# A nanobody against a bacterial Mut7-C protein

How can one binder cover exposed hydrophobic side chains while also accommodating the charges and backbone polar groups beside them? That was the problem posed by this site on a bacterial ubiquitin Mut7-C domain-containing protein, where strands and loops brought phenylalanines close to lysine and arginine. All structures and binding effects described here were computed, not measured.

Target sequence, possibly one domain of the protein: MKLTVKCFATLMPLTPPGGSLEFHGTDVCDLLRQLSIPESEARIIFVNGIGVEKDALLHDGDRVGIFPPVGGG

Starting nanobody (VHH): QVQLQESGGGLVQAGGSLRLSCAASGNTPGIGYMGWYRQAPGKEREFVAGIVRRYTDYADSVKGRFTISRDNAKNTVYLQMNSLKPEDTAVYYCAADDLKTLTDYWGQGTQVTVSS

Backbone model:
Amino acid sequence: MKLTVKCFATLMPLTPPGGSLEFHGTDVCDLLRQLSIPESEARIIFVNGIGVEKDALLHDGDRVGIFPPVGGG
Amino acid sequence: QVQLQESGGGLVQAGGSLRLSCAASGNTPGIGYMGWYRQAPGKEREFVAGIVRRYTDYADSVKGRFTISRDNAKNTVYLQMNSLKPEDTAVYYCAADDLKTLTDYWGQGTQVTVSS
């Protein structure tokens, strides 16, 4: 399936080139694994503008935003 | 359509402080993320600070010196910049993202110049 993926803030360099990804998994956890992003480094996930948990299923054409943990205080 | 207007830039001596503001207007209920970026002459635009909901993140080079905050009632994001250094000299851009379409909106930028 094909996803649009944007990584934000300090994760910005991990955004797929062109913002597009051929995804071979089923859920957000699988996406993070395919992107080589440790789960501890991705705190907030939006799918089509809706905040989701990491076990949320992904579908062709989904738009996924990935944010890091809260910056150290 | 979302329009962003930065203000608060200027010339300041090293060690000084500035507060940048970015007011969003237009179809603002859709905005989920706001952030600050900067670009020095001859360099690529780099991330400075960002806020989504109540969560914030900072580039390592500004942690402890810069603070981002947001007034949701005014659709305005702020960047408090303390202990400024000459290497902070750049054009500072406000950005917003609606998180639904992953559409970026950018301001025109405000110059910050830190003299030694």

Numbering runs sequentially along each chain, without an antibody numbering scheme. Each design was made from the best one so far, called the parent, and compared with it. All mutations were in the binder.

## CDR1 and CDR2 against the target's phenylalanines

The first design carried D57F in CDR2. The aspartate had rested against target A9, T10 and P68, hydrogen bonding to T10, including its backbone. The variant was predicted to bind better and became the parent.

F57 gave up those hydrogen bonds and packed against target A9, I44, F67, P68, P69 and V70, while binder K100 lost a backbone hydrogen bond to target R63. Covering this nonpolar patch probably outweighed the lost polar contacts.

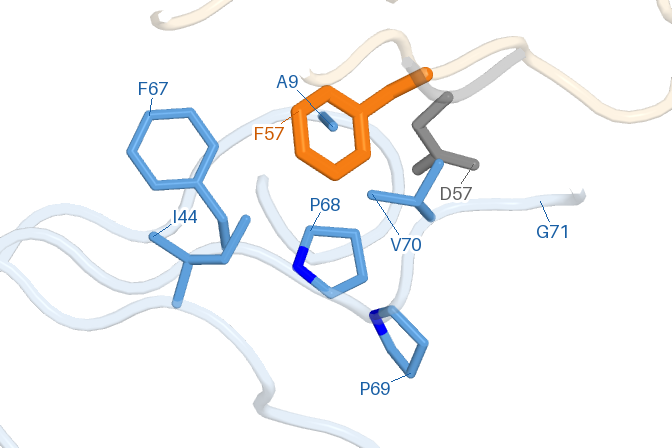
D57F near target A9, I44, F67 and P68 to G71, with the old side chain gray, the new one orange and target residues blue. Only one of the repeated predictions is pictured each time, with dashes for its possible hydrogen bonds; the text follows the consensus of the predictions, so the two can differ.

V52K changed a CDR2 valine that lay against target F46 and F67. Predicted binding deteriorated relative to the parent. The lysine still touched both rings, but binder R53 lost contact with target F46, and binder L99 lost its backbone hydrogen bond with target G49. A long, charged side chain may have disturbed the neighboring packing.

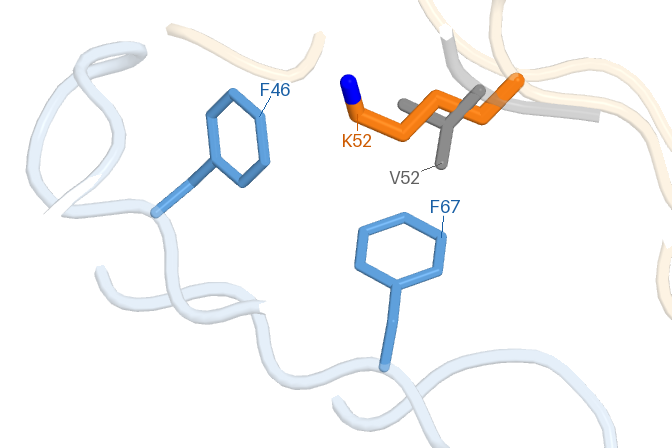
V52K beside target F46 and F67.

In CDR1, Y33D replaced a tyrosine that packed against target F8 and F67. This mutation was expected to weaken the complex. The aspartate kept both neighbors, and binder R53 gained a hydrogen bond to the backbone of target G49. A small carboxylate, costly to strip of water, was probably a poor substitute for a ring here.

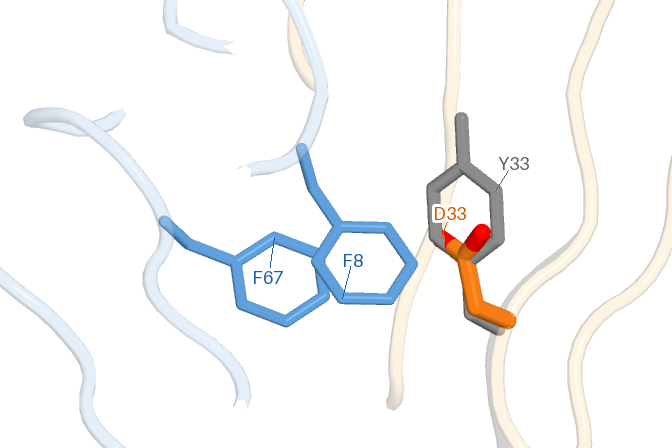
Y33D with target F8 and F67.

Y33R put a positive charge in place of the same tyrosine, against target F8 and F67. The computed verdict on binding was much worse. Arginine also reached both rings, while binder F47 lost contact with target T10. Since either charge fared poorly, this spot seemed to prefer a neutral, aromatic side chain.

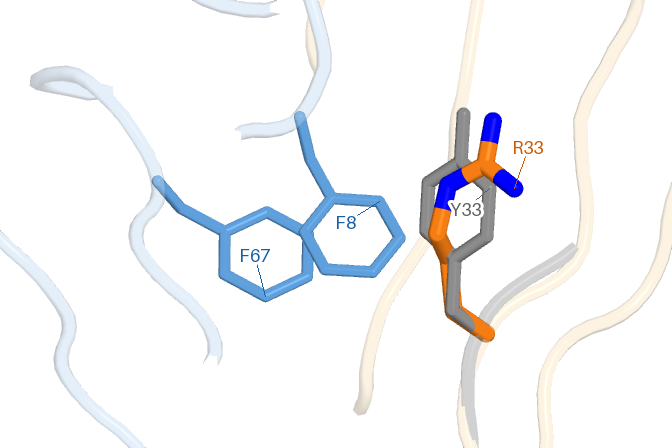
Y33R with target F8 and F67.

## CDR3 and the margins of the site

K100R exchanged a CDR3 lysine that leaned on target N48. In its presence, modelled binding appeared unaffected, and the parent was retained. Arginine made the same contact, suggesting that the two long, basic side chains served equally well.

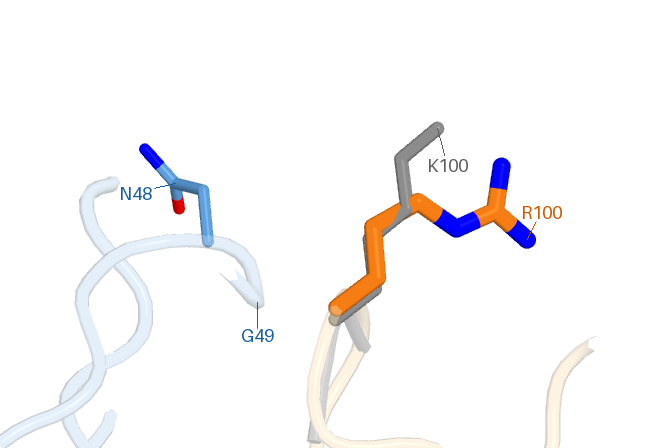
K100R near target N48 and G49.

The next design combined R53M/D97H/L99H. R53 had touched target F46, while D97 had formed a salt bridge with K6 and contacted F8. L99 had packed against target F8, F46 and F67 and shared a backbone hydrogen bond with G49. The variant was predicted to bind far worse and was dropped.

M53 stayed on F46, H97 touched K6 and F8 without a salt bridge, and H99 kept only F8. Binder K100 also lost target N48, and binder L102 lost K6 and F8, although binder T56 gained a backbone hydrogen bond with target G71. A loosened CDR3 was a plausible cause, but no single mutation could be blamed.

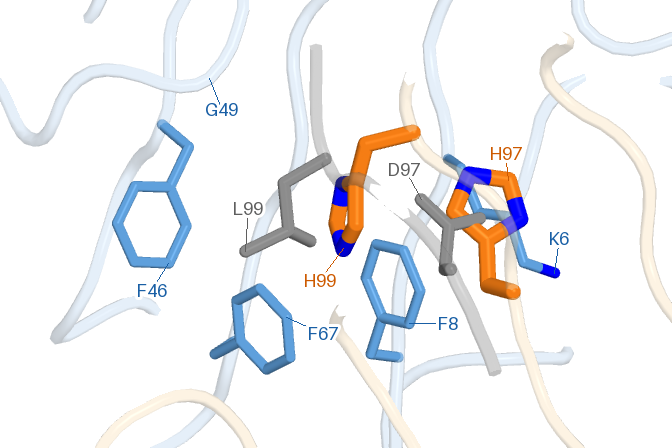
D97H and L99H among target K6, F8, F46, G49 and F67.

A59L enlarged a CDR2 alanine that only grazed target T10. Predicted binding held steady, so the parent stayed. The leucine found no lasting target contact, so its extra hydrophobic surface presumably went unused.

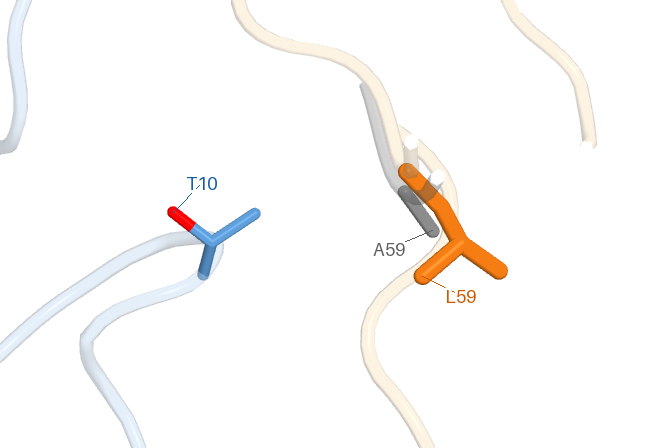
A59L near target T10.

L99F altered the leucine that met target F8, F46 and F67 and hydrogen bonded through its backbone to G49. It was expected to weaken the complex greatly.

F99 touched F46, G49 and F67 but lost F8 and the hydrogen bond, and binder K100 lost target N48. Binder R53 gained a hydrogen bond to the G49 backbone and binder D97 packed against target K6, evidently without compensating. As with histidine in the earlier combination, a flat ring seemed unable to reproduce the fit of branched leucine.

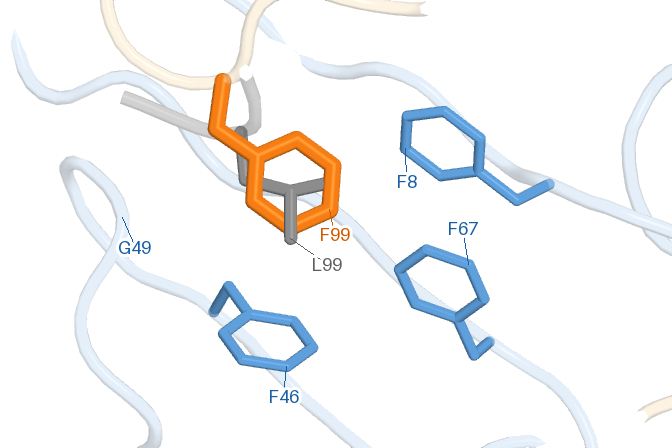
L99F among target F8, F46, G49 and F67.

D104E lengthened a CDR3 acid that formed a salt bridge with target K6. The predicted verdict was improved binding, and this design became the parent, carrying D57F/D104E. Glutamate made the same salt bridge. Its extra methylene may have allowed a more comfortable geometry, though the contacts alone did not explain the gain.

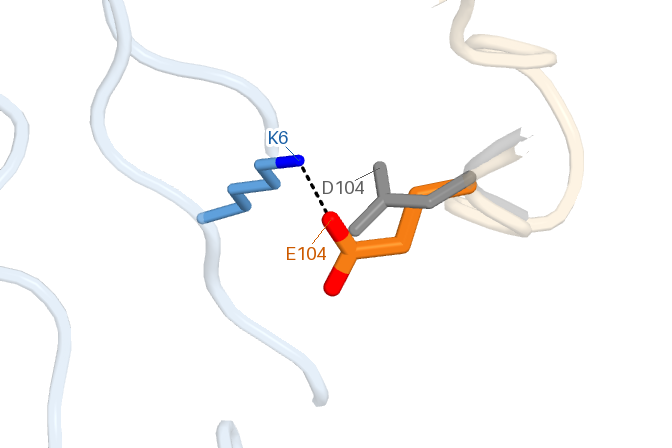
D104E beside target K6.

## Packing along the target's strands and C-terminal loop

V52P/T56N/F57L changed CDR2 at several points. V52 had contacted target F46 and F67, T56 had shared a backbone hydrogen bond with G71, and F57 had covered A9, I44, F67 and P68 to V70. With these mutations, modelled binding appeared diminished.

N56 preserved the hydrogen bond, but P52 kept only F67, and L57 only F67, P68 and V70. Binder Y37 and R53 gained hydrogen bonds to the target backbone at A9 and G49, respectively. Reduced hydrophobic coverage probably outweighed these gains, though the mutations' effects could not be separated.

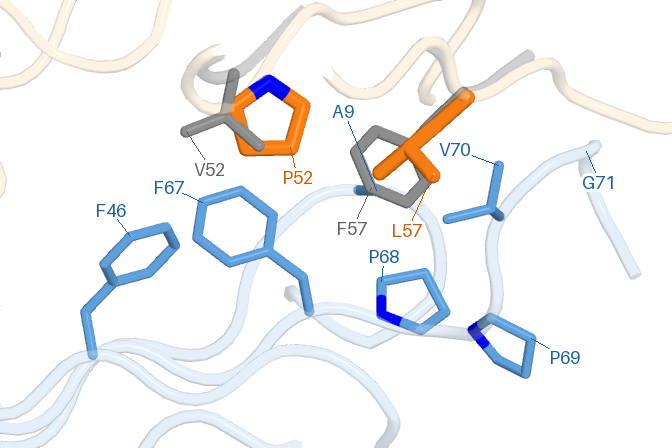
V52P and F57L near target A9, F46, F67 and P68 to G71.

L102F replaced a CDR3 leucine lying across target T4, V5, K6, F8 and R63. The variant was predicted to bind worse and was set aside. The ring lost V5, kept the others and reached V64 and G65. The contacts offered no clear explanation, but touching more residues need not mean fitting them better.

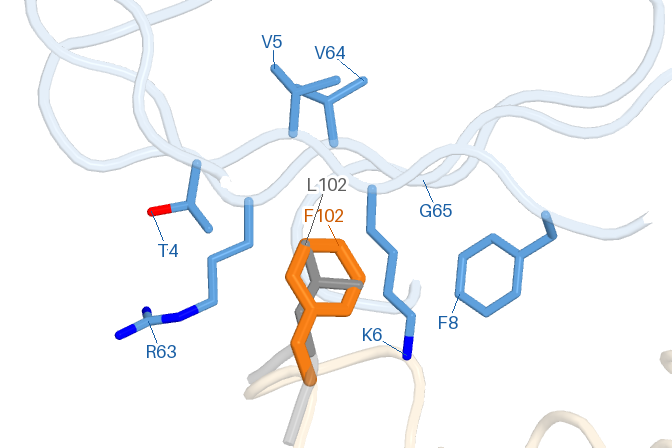
L102F against target T4, V5, K6, F8 and R63 to G65.

G30S/Y55W/Y58H spanned CDR1 and CDR2. G30 had no stable target contact, Y55 packed against target I44 and V70, and Y58 brushed T10, G71 and G72. Predicted binding improved, and all three mutations passed into the new parent.

S30 still made no stable contact, H58 only brushed T10, and W55 lay against I44 and V70, while binder F57 lost I44. The larger indole may have covered these aliphatic residues better, but the gain could be credited only to the combination.

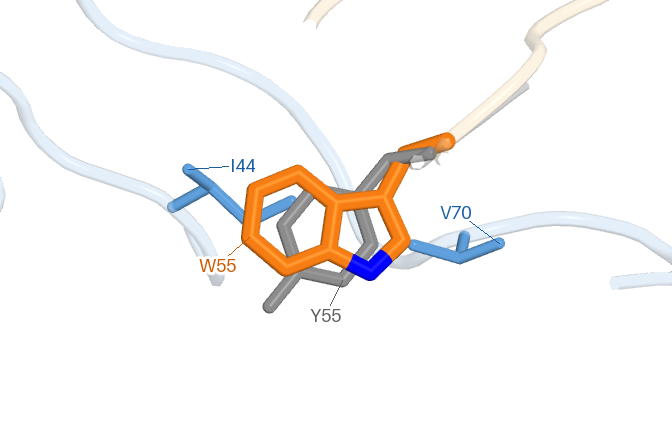
Y55W beside target I44 and V70.

F57N replaced the ring that now rested on target A9, F67, P68 and V70. It was expected to weaken the complex severely. Asparagine retained only A9, probably being too short and polar to cover the rest of the patch.

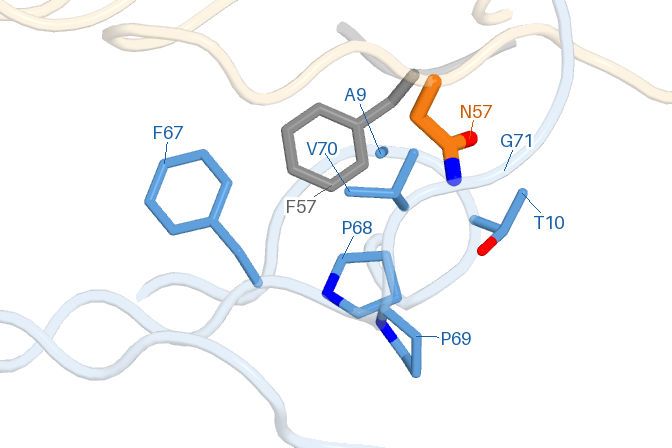
F57N near target A9, T10, F67 and P68 to G71.

R53Q removed the charge from a CDR2 residue that packed against target F46. The computed verdict was steady binding, and the parent kept its arginine. Glutamine also touched F46, suggesting that this contact did not depend on a positive charge.

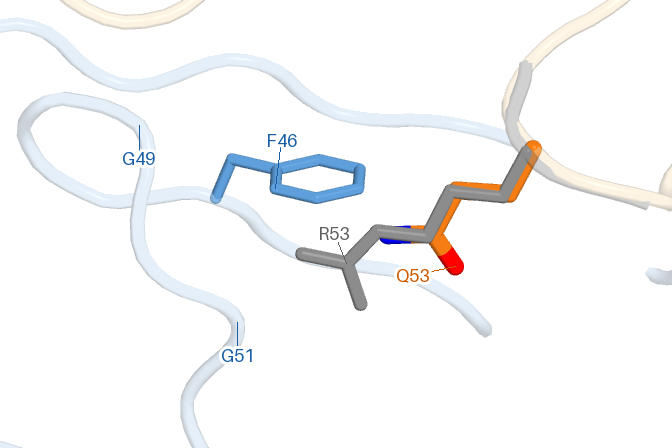
R53Q near target F46, G49 and G51.

F57S put a small hydroxyl-bearing residue in place of the ring on target A9, F67, P68 and V70. With serine there, predicted binding appeared greatly diminished. S57 made only glancing contact with A9, T10 and P68. Together with aspartate and asparagine, it supported the inference that this position needed hydrophobic bulk.

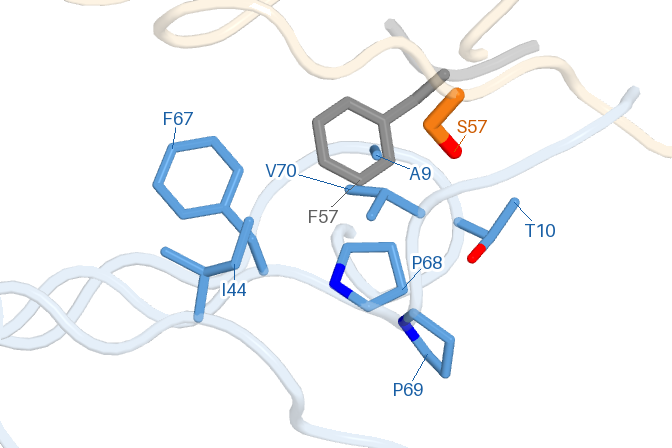
F57S near target A9, T10, I44, F67 and P68 to V70.

## Target K6 and the neighboring hydrophobic surface

Y33M/W55E/D97Y altered all three CDRs. Y33 had packed against target F8 and F67, W55 against I44 and V70, and D97 had touched F8 and formed a salt bridge with K6. The variant was predicted to bind far worse and was discarded.

The modelled complex was too uncertain for new contacts to be read. Losing aromatic packing along with an acidic partner for K6 could have been responsible, but the individual contributions remained unknown.

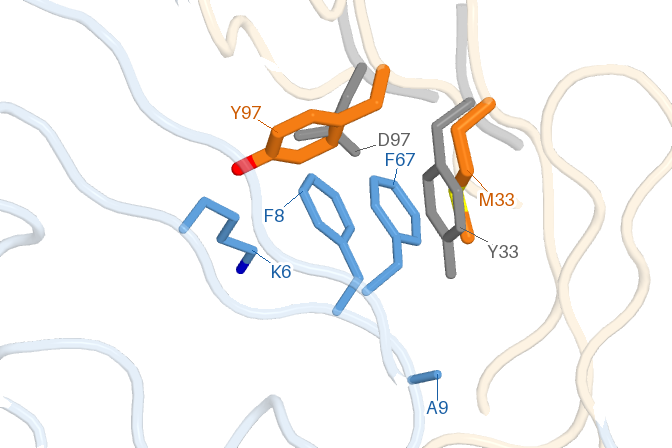
Y33M and D97Y with target K6, F8, A9 and F67.

E104L replaced the glutamate paired with target K6. Predicted binding deteriorated sharply. Leucine scarcely reached K6, although binder L102 gained a backbone hydrogen bond to that lysine. Both acids had formed a salt bridge from position 104, so losing the charge pair was the likely cause.

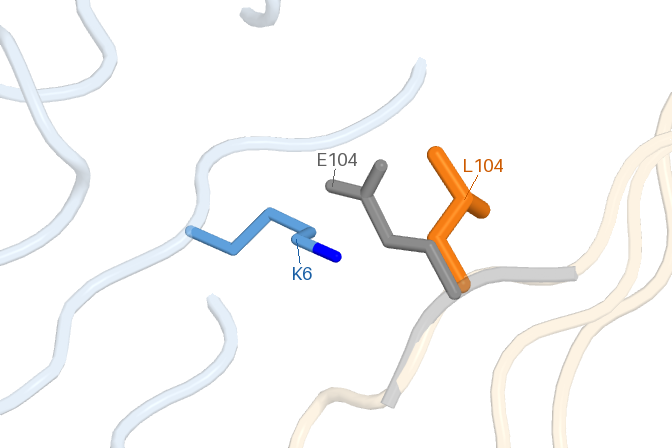
E104L beside target K6.

## The whole interface

The best design carried G30S/Y55W/D57F/Y58H/D104E. It was predicted to bind far better than the starting nanobody, with a confidently modelled interface.

Its sequence was: QVQLQESGGGLVQAGGSLRLSCAASGNTPSIGYMGWYRQAPGKEREFVAGIVRRWTFHADSVKGRFTISRDNAKNTVYLQMNSLKPEDTAVYYCAADDLKTLTEYWGQGTQVTVSS

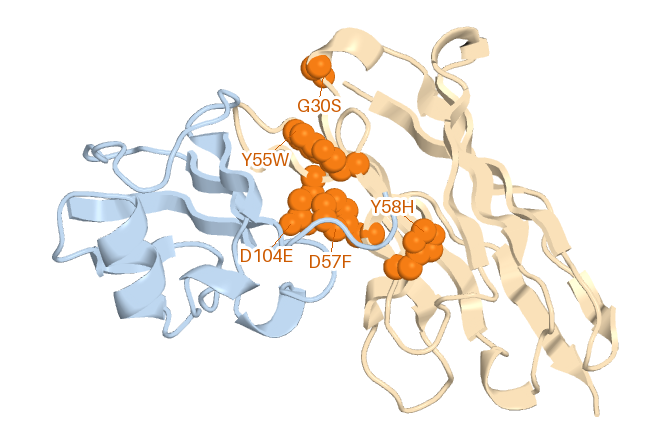
The final complex, with the target pale blue, the binder pale orange and side chains that differ from the start shown as orange spheres.

The predictions favored hydrophobic coverage of target F8, F46, F67 and the P68 to V70 stretch. On the binder, this meant aromatic Y33 and F57, compact V52, and leucines at 99 and 102. W55 covered target I44 and V70, though it was favored only as part of a combination. Framework Y37 and F47, never mutated, added packing against target M12 and against A9 and T10, respectively.

For target K6, the predictions favored acidic partners: glutamate over aspartate at binder position 104, alongside D97, which was never changed alone. Binder positions 53, 59 and 100 tolerated the single substitutions tried. The changes to avoid, by these predictions, were charges at 33 or 52, small polar residues at 57, phenylalanine at 99 or 102, and loss of the acid at 104.